# A nanobody interface with a Bacillus DUF4926 protein

## The starting design

The starting design is a 125-residue nanobody that uses all three of its complementarity-determining regions (CDRs) to meet the target, a DUF4926 domain-containing protein from Bacillus. Residues are numbered sequentially along each chain, without an antibody numbering scheme.

Target sequence: MKFEQYETVVLIEDDPTEDLKKGEVGTVVMIFTEPEEAYEVEFVDEEGKTKVQKAFLPEKLKKYL

Starting nanobody: DVQLVESGGGLVNPGGSLRLSCAASGRLLRTAAMGWFRQAPGKEREFVVAITSGGKTYDAVSLEGRFTISRDNAKNTVYLQINSLRPEDTAVYYCASSVGRIYDGELREETVNYWGQGTLVTVSS

In CDR1, Leu29 rests on target Val25 and Tyr64. CDR2 holds an acidic target loop by its backbone, with Thr52 and Gly54 hydrogen-bonding to Glu46, and Tyr58 to Glu47. CDR3 continues along that loop, where Ile102 forms a backbone hydrogen bond with target Gly48.

CDR3 also covers the neighbouring strands. Arg101 makes a salt bridge with target Glu42, Val99 lies on target Thr8 and Val25, and Asn113 hydrogen-bonds to the same Thr8. Arg108 and Glu110 meet target Tyr6, while Tyr114 lies against target Tyr64 and Leu65.

Every structure and outcome here is a computed prediction, and none is a laboratory measurement. Each variant is made from the best design so far and compared with it.

## CDR1 and the end of CDR3

The variant carrying A32S and N113A is predicted to leave the binder less able to bind the target. Ala32 has no steady contact to lose, whereas the amide of Asn113 hydrogen-bonds to target Thr8, which alanine's methyl group cannot do. The variant cannot be placed reliably, and both substitutions are set aside.

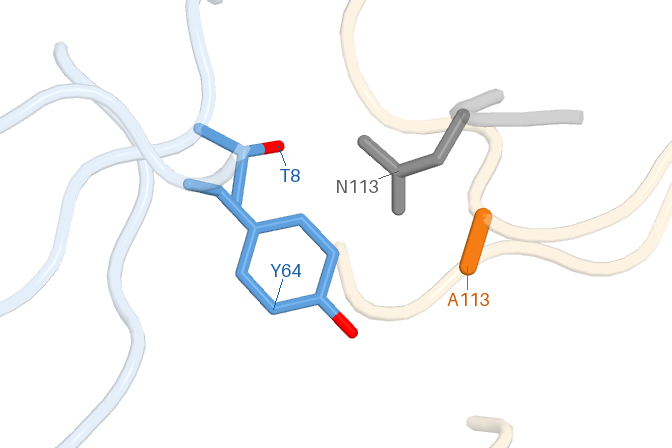
N113A near target Thr8 and Tyr64, with the old side chain in gray, the new one in orange and target residues in blue. Each close-up shows one of several predicted models, with close polar atoms joined by dashes; the text counts only contacts that most of the models share.

Introduced alone, N113A gives a computed affinity that is compromised. The pose is again uncertain, so A32S is not needed to explain the previous result. The hydrogen bond to target Thr8 plausibly helps to anchor the starting design, which is retained.

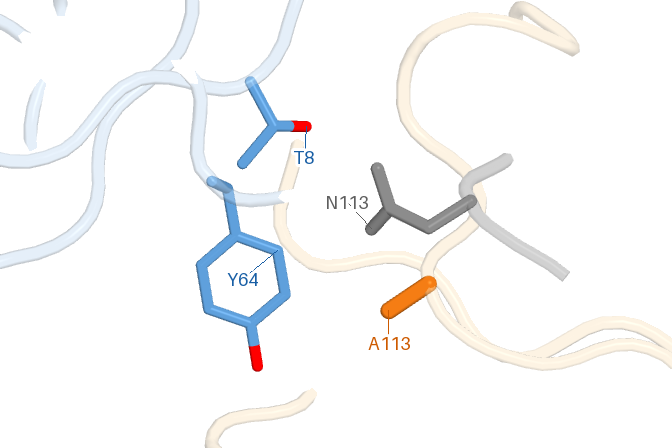
N113A beside target Thr8 and Tyr64.

One would expect the T31F variant to bind about as tightly as the starting design. Thr31 has no steady contact, and with no trustworthy pose for the variant, it is unclear whether the larger ring finds one. The starting design stays.

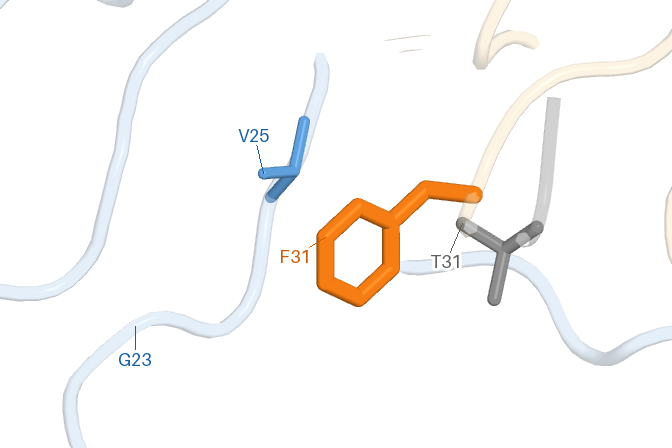
T31F beside target Gly23 and Val25.

For R27K, T31F and N113A together, the predicted affinity is improved. Phe31 now packs on target Asp45 and Glu46, Lys27 gives up arginine's glancing contact with target Tyr64, and Ala113 only brushes target Thr8 and Leu65. CDR3 adjusts too: Val99 trades target Thr8 for Gly26, Thr111 settles on target Thr27, and Tyr114 hydrogen-bonds to target Tyr64.

Neither T31F nor N113A helps alone, so the gain may come from R27K or from the combination, and the Asn113 hydrogen bond is evidently dispensable in this setting. All three substitutions are carried forward.

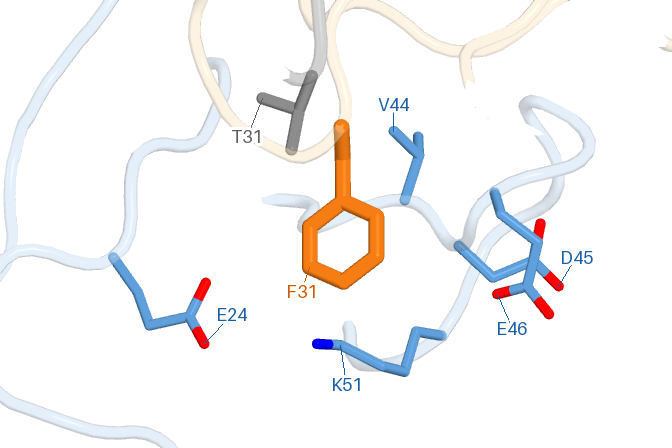
T31F among target Glu24, Val44, Asp45, Glu46 and Lys51.

## CDR3 across the target strands

With G100L, the binder is predicted to fall far short of the best design so far. Gly100 lightly touches target Thr27 and Val44, and the leucine variant has no dependable pose. There may be no room for a side chain here, or the loop may need backbone angles that glycine adopts most easily. Glycine stays.

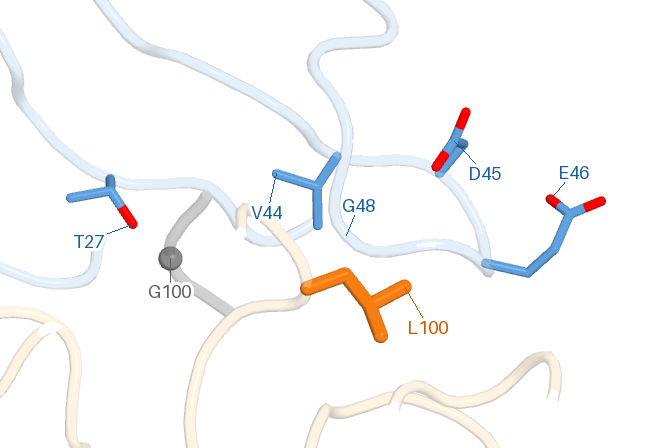
G100L, laid onto the earlier design's pose, near target Thr27, Val44, Asp45, Glu46 and Gly48.

The variant with A33T and Y114V is expected to be better able to bind the target. Position 33 has no steady contact before or after. Val114 keeps tyrosine's packing on target Leu65 but loses both the packing and the hydrogen bond with target Tyr64.

Around it, binder Val2 reaches target Leu65, and Phe31 leaves target Asp45 to take over from Leu29 on target Val25 and Tyr64. That nonpolar surface may suit a phenyl ring better, although neither substitution can be credited separately. Both are kept.

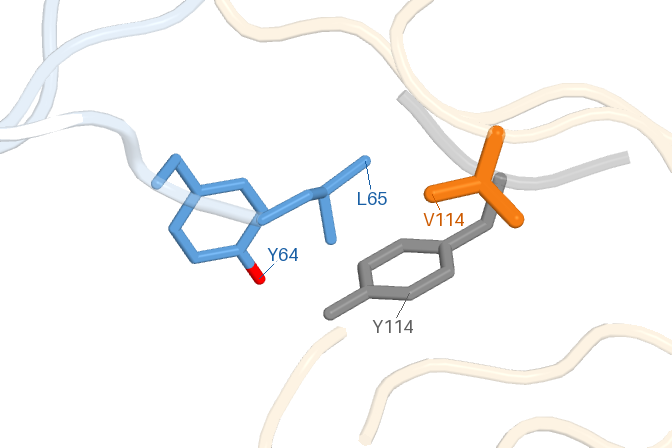
Y114V beside target Tyr64 and Leu65.

Introduced together, G54Y and V99H give a severely compromised predicted affinity, with no well-defined pose. Tyrosine could distort the turn in which Gly54 bonds to the backbone of target Glu46, while histidine brings a polar ring to where Val99 packs on target Val25 and Gly26. Either could be responsible, and neither is kept.

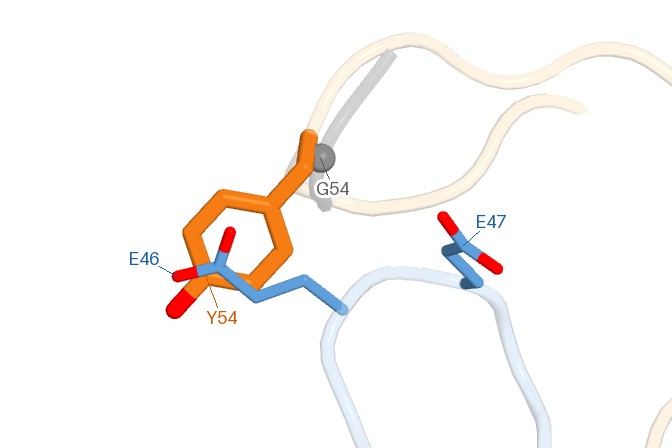
G54Y, laid onto the earlier design's pose, beside target Glu46 and Glu47.

One would expect the T111V variant to bind more tightly than the best design so far. Thr111 by now only grazes target Tyr6 and Thr27, whereas Val111 packs on Tyr6. Replacing a hydroxyl with a methyl group preserves the shape and probably gives the target's ring a better nonpolar partner. Val111 is carried forward.

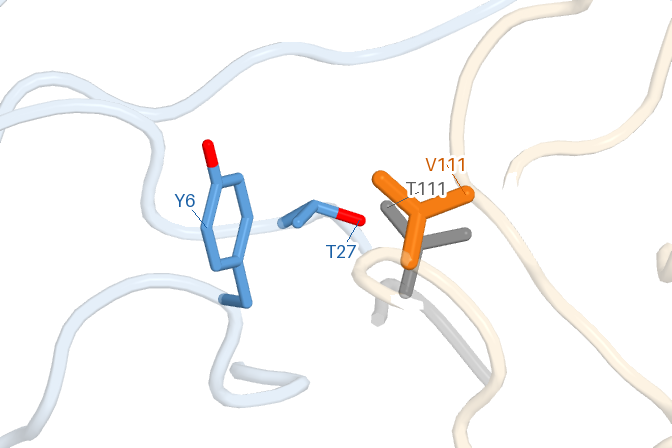
T111V beside target Tyr6 and Thr27.

The computed affinity for F31S, V99I and R101K together is greatly reduced. Ser31 loses the packing of phenylalanine on target Val25 and Tyr64. Ile99, however, retains target Val25 and Gly26 and adds Thr8, while Lys101 preserves the salt bridge to target Glu42. The lost ring is the most visible suspect, but its effect is not isolated, and all three are dropped.

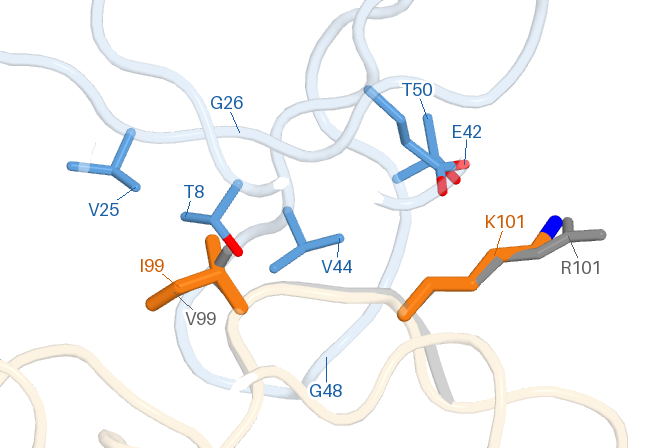
V99I and R101K among target Thr8, Val25, Gly26, Glu42, Val44, Gly48 and Thr50.

With L28A, the binder is predicted to perform much like the best design so far. Alanine loses the contact of Leu28 with target Tyr64, and Phe31 leaves target Val25. Lys27, though, now packs on Tyr64 and hydrogen-bonds to its backbone, which suggests that CDR1 can cover this residue in more than one way. Leu28 is retained.

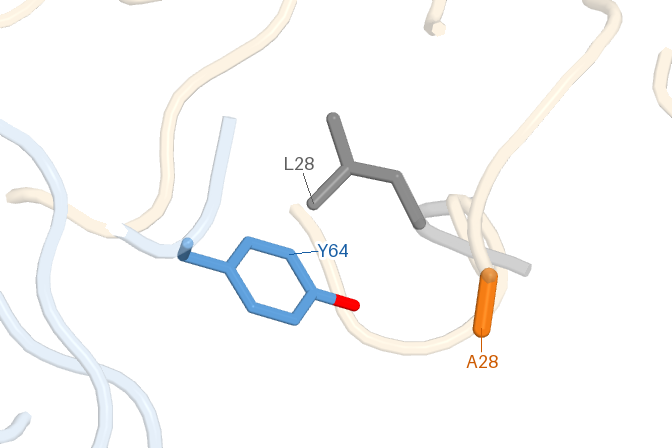
L28A beside target Tyr64.

## The acidic loop and Glu42 of the target

The variant combining F31M, G100V and I102Y is predicted to be far less able to bind the target. It removes the ring lying on target Val25 and Tyr64, adds bulk near target Thr27 and Val44, and alters the residue bonded to target Gly48. No reliable pose emerges, and the variant is discarded. G100V recalls the result with leucine, but the causes cannot be separated.

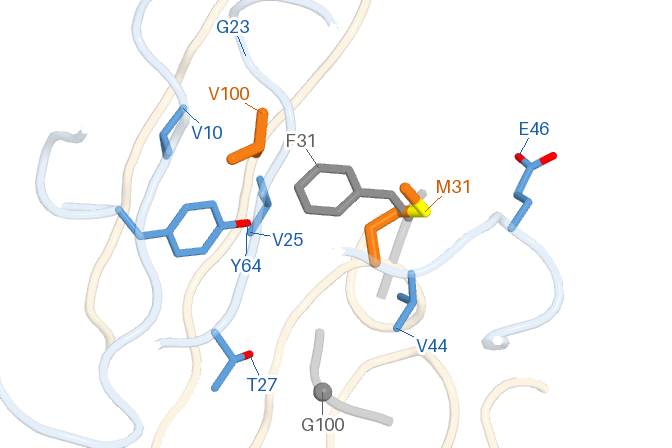
F31M and G100V with target Val10, Gly23, Val25, Thr27, Val44, Glu46 and Tyr64.

Introduced together, Y58R, V99S and R101N give a much poorer modelled affinity. Arg58 loses tyrosine's hydrogen bond to the backbone of target Glu47. Ser99 exchanges packing on target Val25 and Gly26 for a hydrogen bond to target Thr27, and neutral Asn101 hydrogen-bonds to target Glu42 in place of the salt bridge. The new polar contacts apparently do not repay these losses, and none of the substitutions is kept.

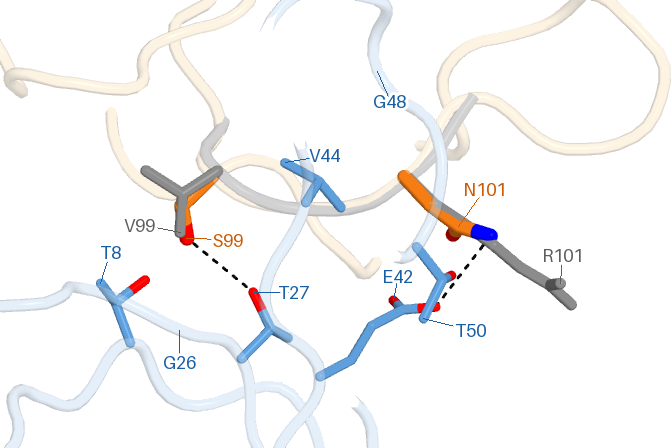
V99S and R101N among target Thr8, Gly26, Thr27, Glu42, Val44, Gly48 and Thr50.

One would expect the Y58N variant to bind far more weakly than the best design so far. Its placement is uncertain, but asparagine is probably too short to reach the backbone of target Glu47 as tyrosine does. Since the longer arginine also misses that bond, the rigid ring may matter for positioning the hydroxyl. Tyr58 stays.

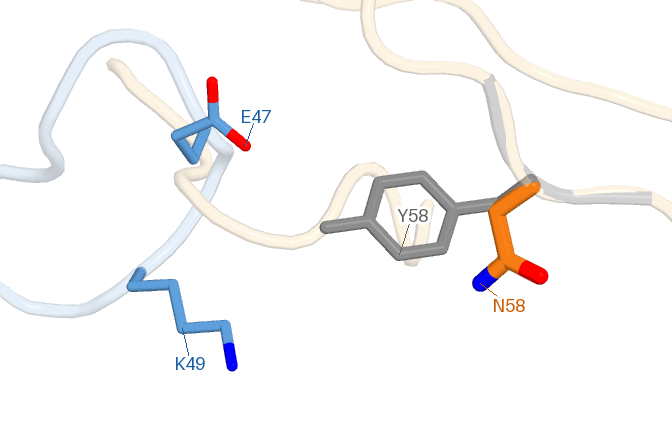
Y58N, laid onto the earlier design's pose, beside target Glu47 and Lys49.

For I102S, the predicted affinity is sharply reduced, and the pose is unresolved. Ile102 bonds to target Gly48 through its backbone, which serine could in principle also do. The branched, nonpolar side chain may therefore shape CDR3 or shelter that bond from water. Isoleucine is retained.

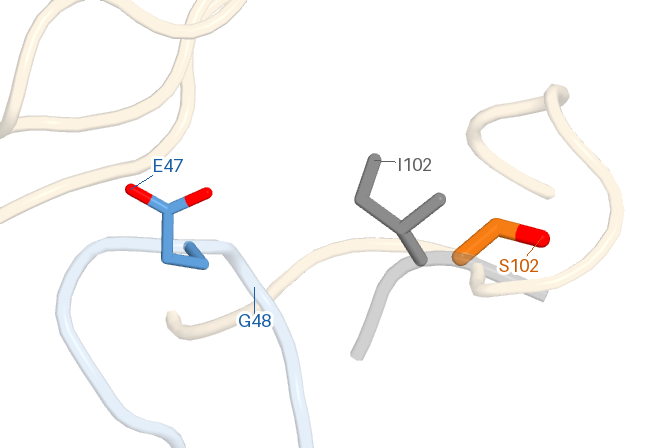
I102S, laid onto the earlier design's pose, beside target Glu47 and Gly48.

With G54Y, G100Y and R101K, the binder is predicted to underperform by a wide margin and cannot be positioned with confidence. Lysine conserves the charge facing target Glu42, but large rings replace the glycines beside target Glu46 and near target Thr27 and Val44. Crowding is a plausible, unproven cause, and the variant is set aside.

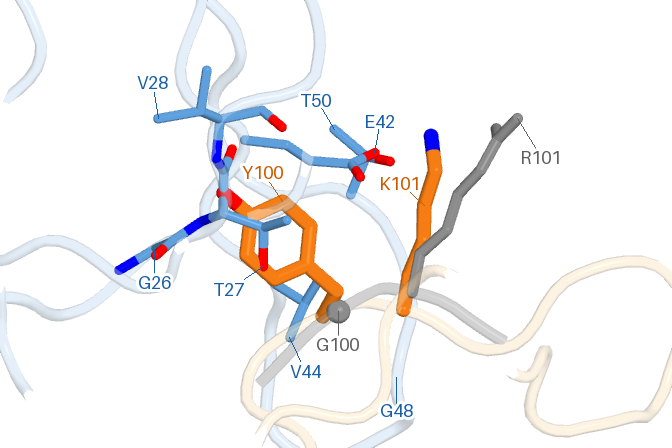
R101K and G100Y, laid onto the earlier design's pose, among target Gly26, Thr27, Val28, Glu42, Val44, Gly48 and Thr50.

The variant with G100N and I102S is expected to be much less able to bind the target. It likewise lacks a settled pose, leaving the contacts with target Thr27, Val44 and Gly48 in doubt. Because I102S alone is so costly, this says little about asparagine at position 100. Neither substitution is kept.

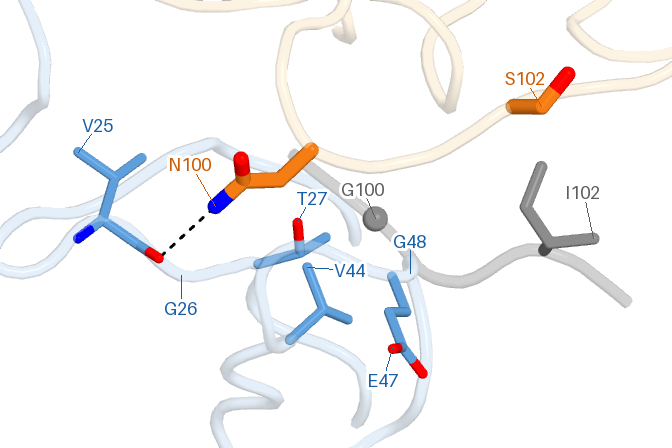
G100N and I102S with target Val25, Gly26, Thr27, Val44, Glu47 and Gly48.

## The surface between target Tyr6 and Tyr64

Introduced into the binder, V99Y gives an improved predicted affinity. Valine packs on target Val25 and Gly26, whereas tyrosine keeps Val25 and reaches target Tyr64, both packing and hydrogen-bonding there. Ala113 settles on target Thr8 and Tyr64, Val111 shifts from target Tyr6 to Thr27, and Phe31 leaves target Val25. A ring with a polar tip seems well suited to spanning this patch, and Tyr99 is carried forward.

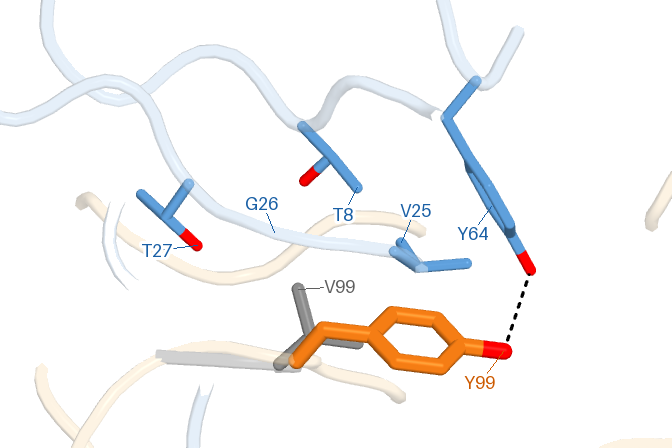
V99Y among target Thr8, Val25, Gly26, Thr27 and Tyr64.

One would expect the V111Q variant to bind more weakly than the best design so far. Gln111 keeps the packing on target Thr27 and adds target Tyr6, so the contacts alone do not explain the decline. As the comparison with threonine also suggests, this site may prefer a compact, nonpolar side chain. Val111 stays.

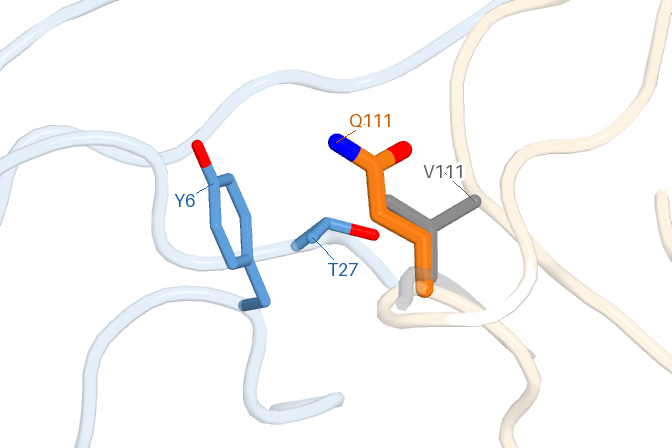
V111Q beside target Tyr6 and Thr27.

## What the target asks of a binder

The best design overall carries R27K, T31F, A33T, V99Y, T111V, N113A and Y114V. Its interface is modelled with confidence, and it is predicted to bind far better than the starting design.

Final nanobody: DVQLVESGGGLVNPGGSLRLSCAASGKLLRFATMGWFRQAPGKEREFVVAITSGGKTYDAVSLEGRFTISRDNAKNTVYLQINSLRPEDTAVYYCASSYGRIYDGELREEVVAVWGQGTLVTVSS

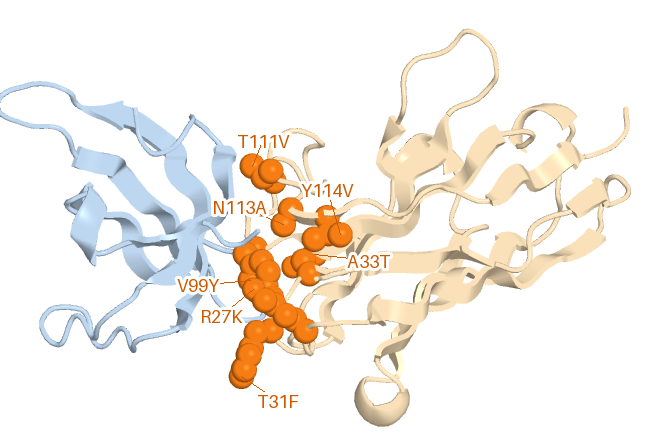
The whole final complex, with the target in pale blue, the binder in pale orange and side chains that differ from the start as orange spheres.

The predictions favor a binder that holds the backbone of the target's Glu46 to Gly48 loop through Thr52, Gly54, Tyr58 and Ile102, with tyrosine at 58 and branched, nonpolar isoleucine at 102 especially worth preserving. Positively charged Arg101 complements target Glu42, although it is never varied alone.

On the adjoining surface, they favor a tyrosine at 99 spanning target Val25 and Tyr64, and a compact nonpolar residue at 111 on target Thr27. Alanine at 113 fits against target Thr8 and Tyr64, but proves acceptable only alongside other substitutions. CDR1 appears more adaptable, as position 28 tolerates alanine.

The changes to avoid are small polar residues at 58 or 102, a polar side chain at 111, and added bulk at Gly100. Bulk at Gly54 and loss of the Phe31 ring also warrant caution, though the evidence for both comes only from combined substitutions.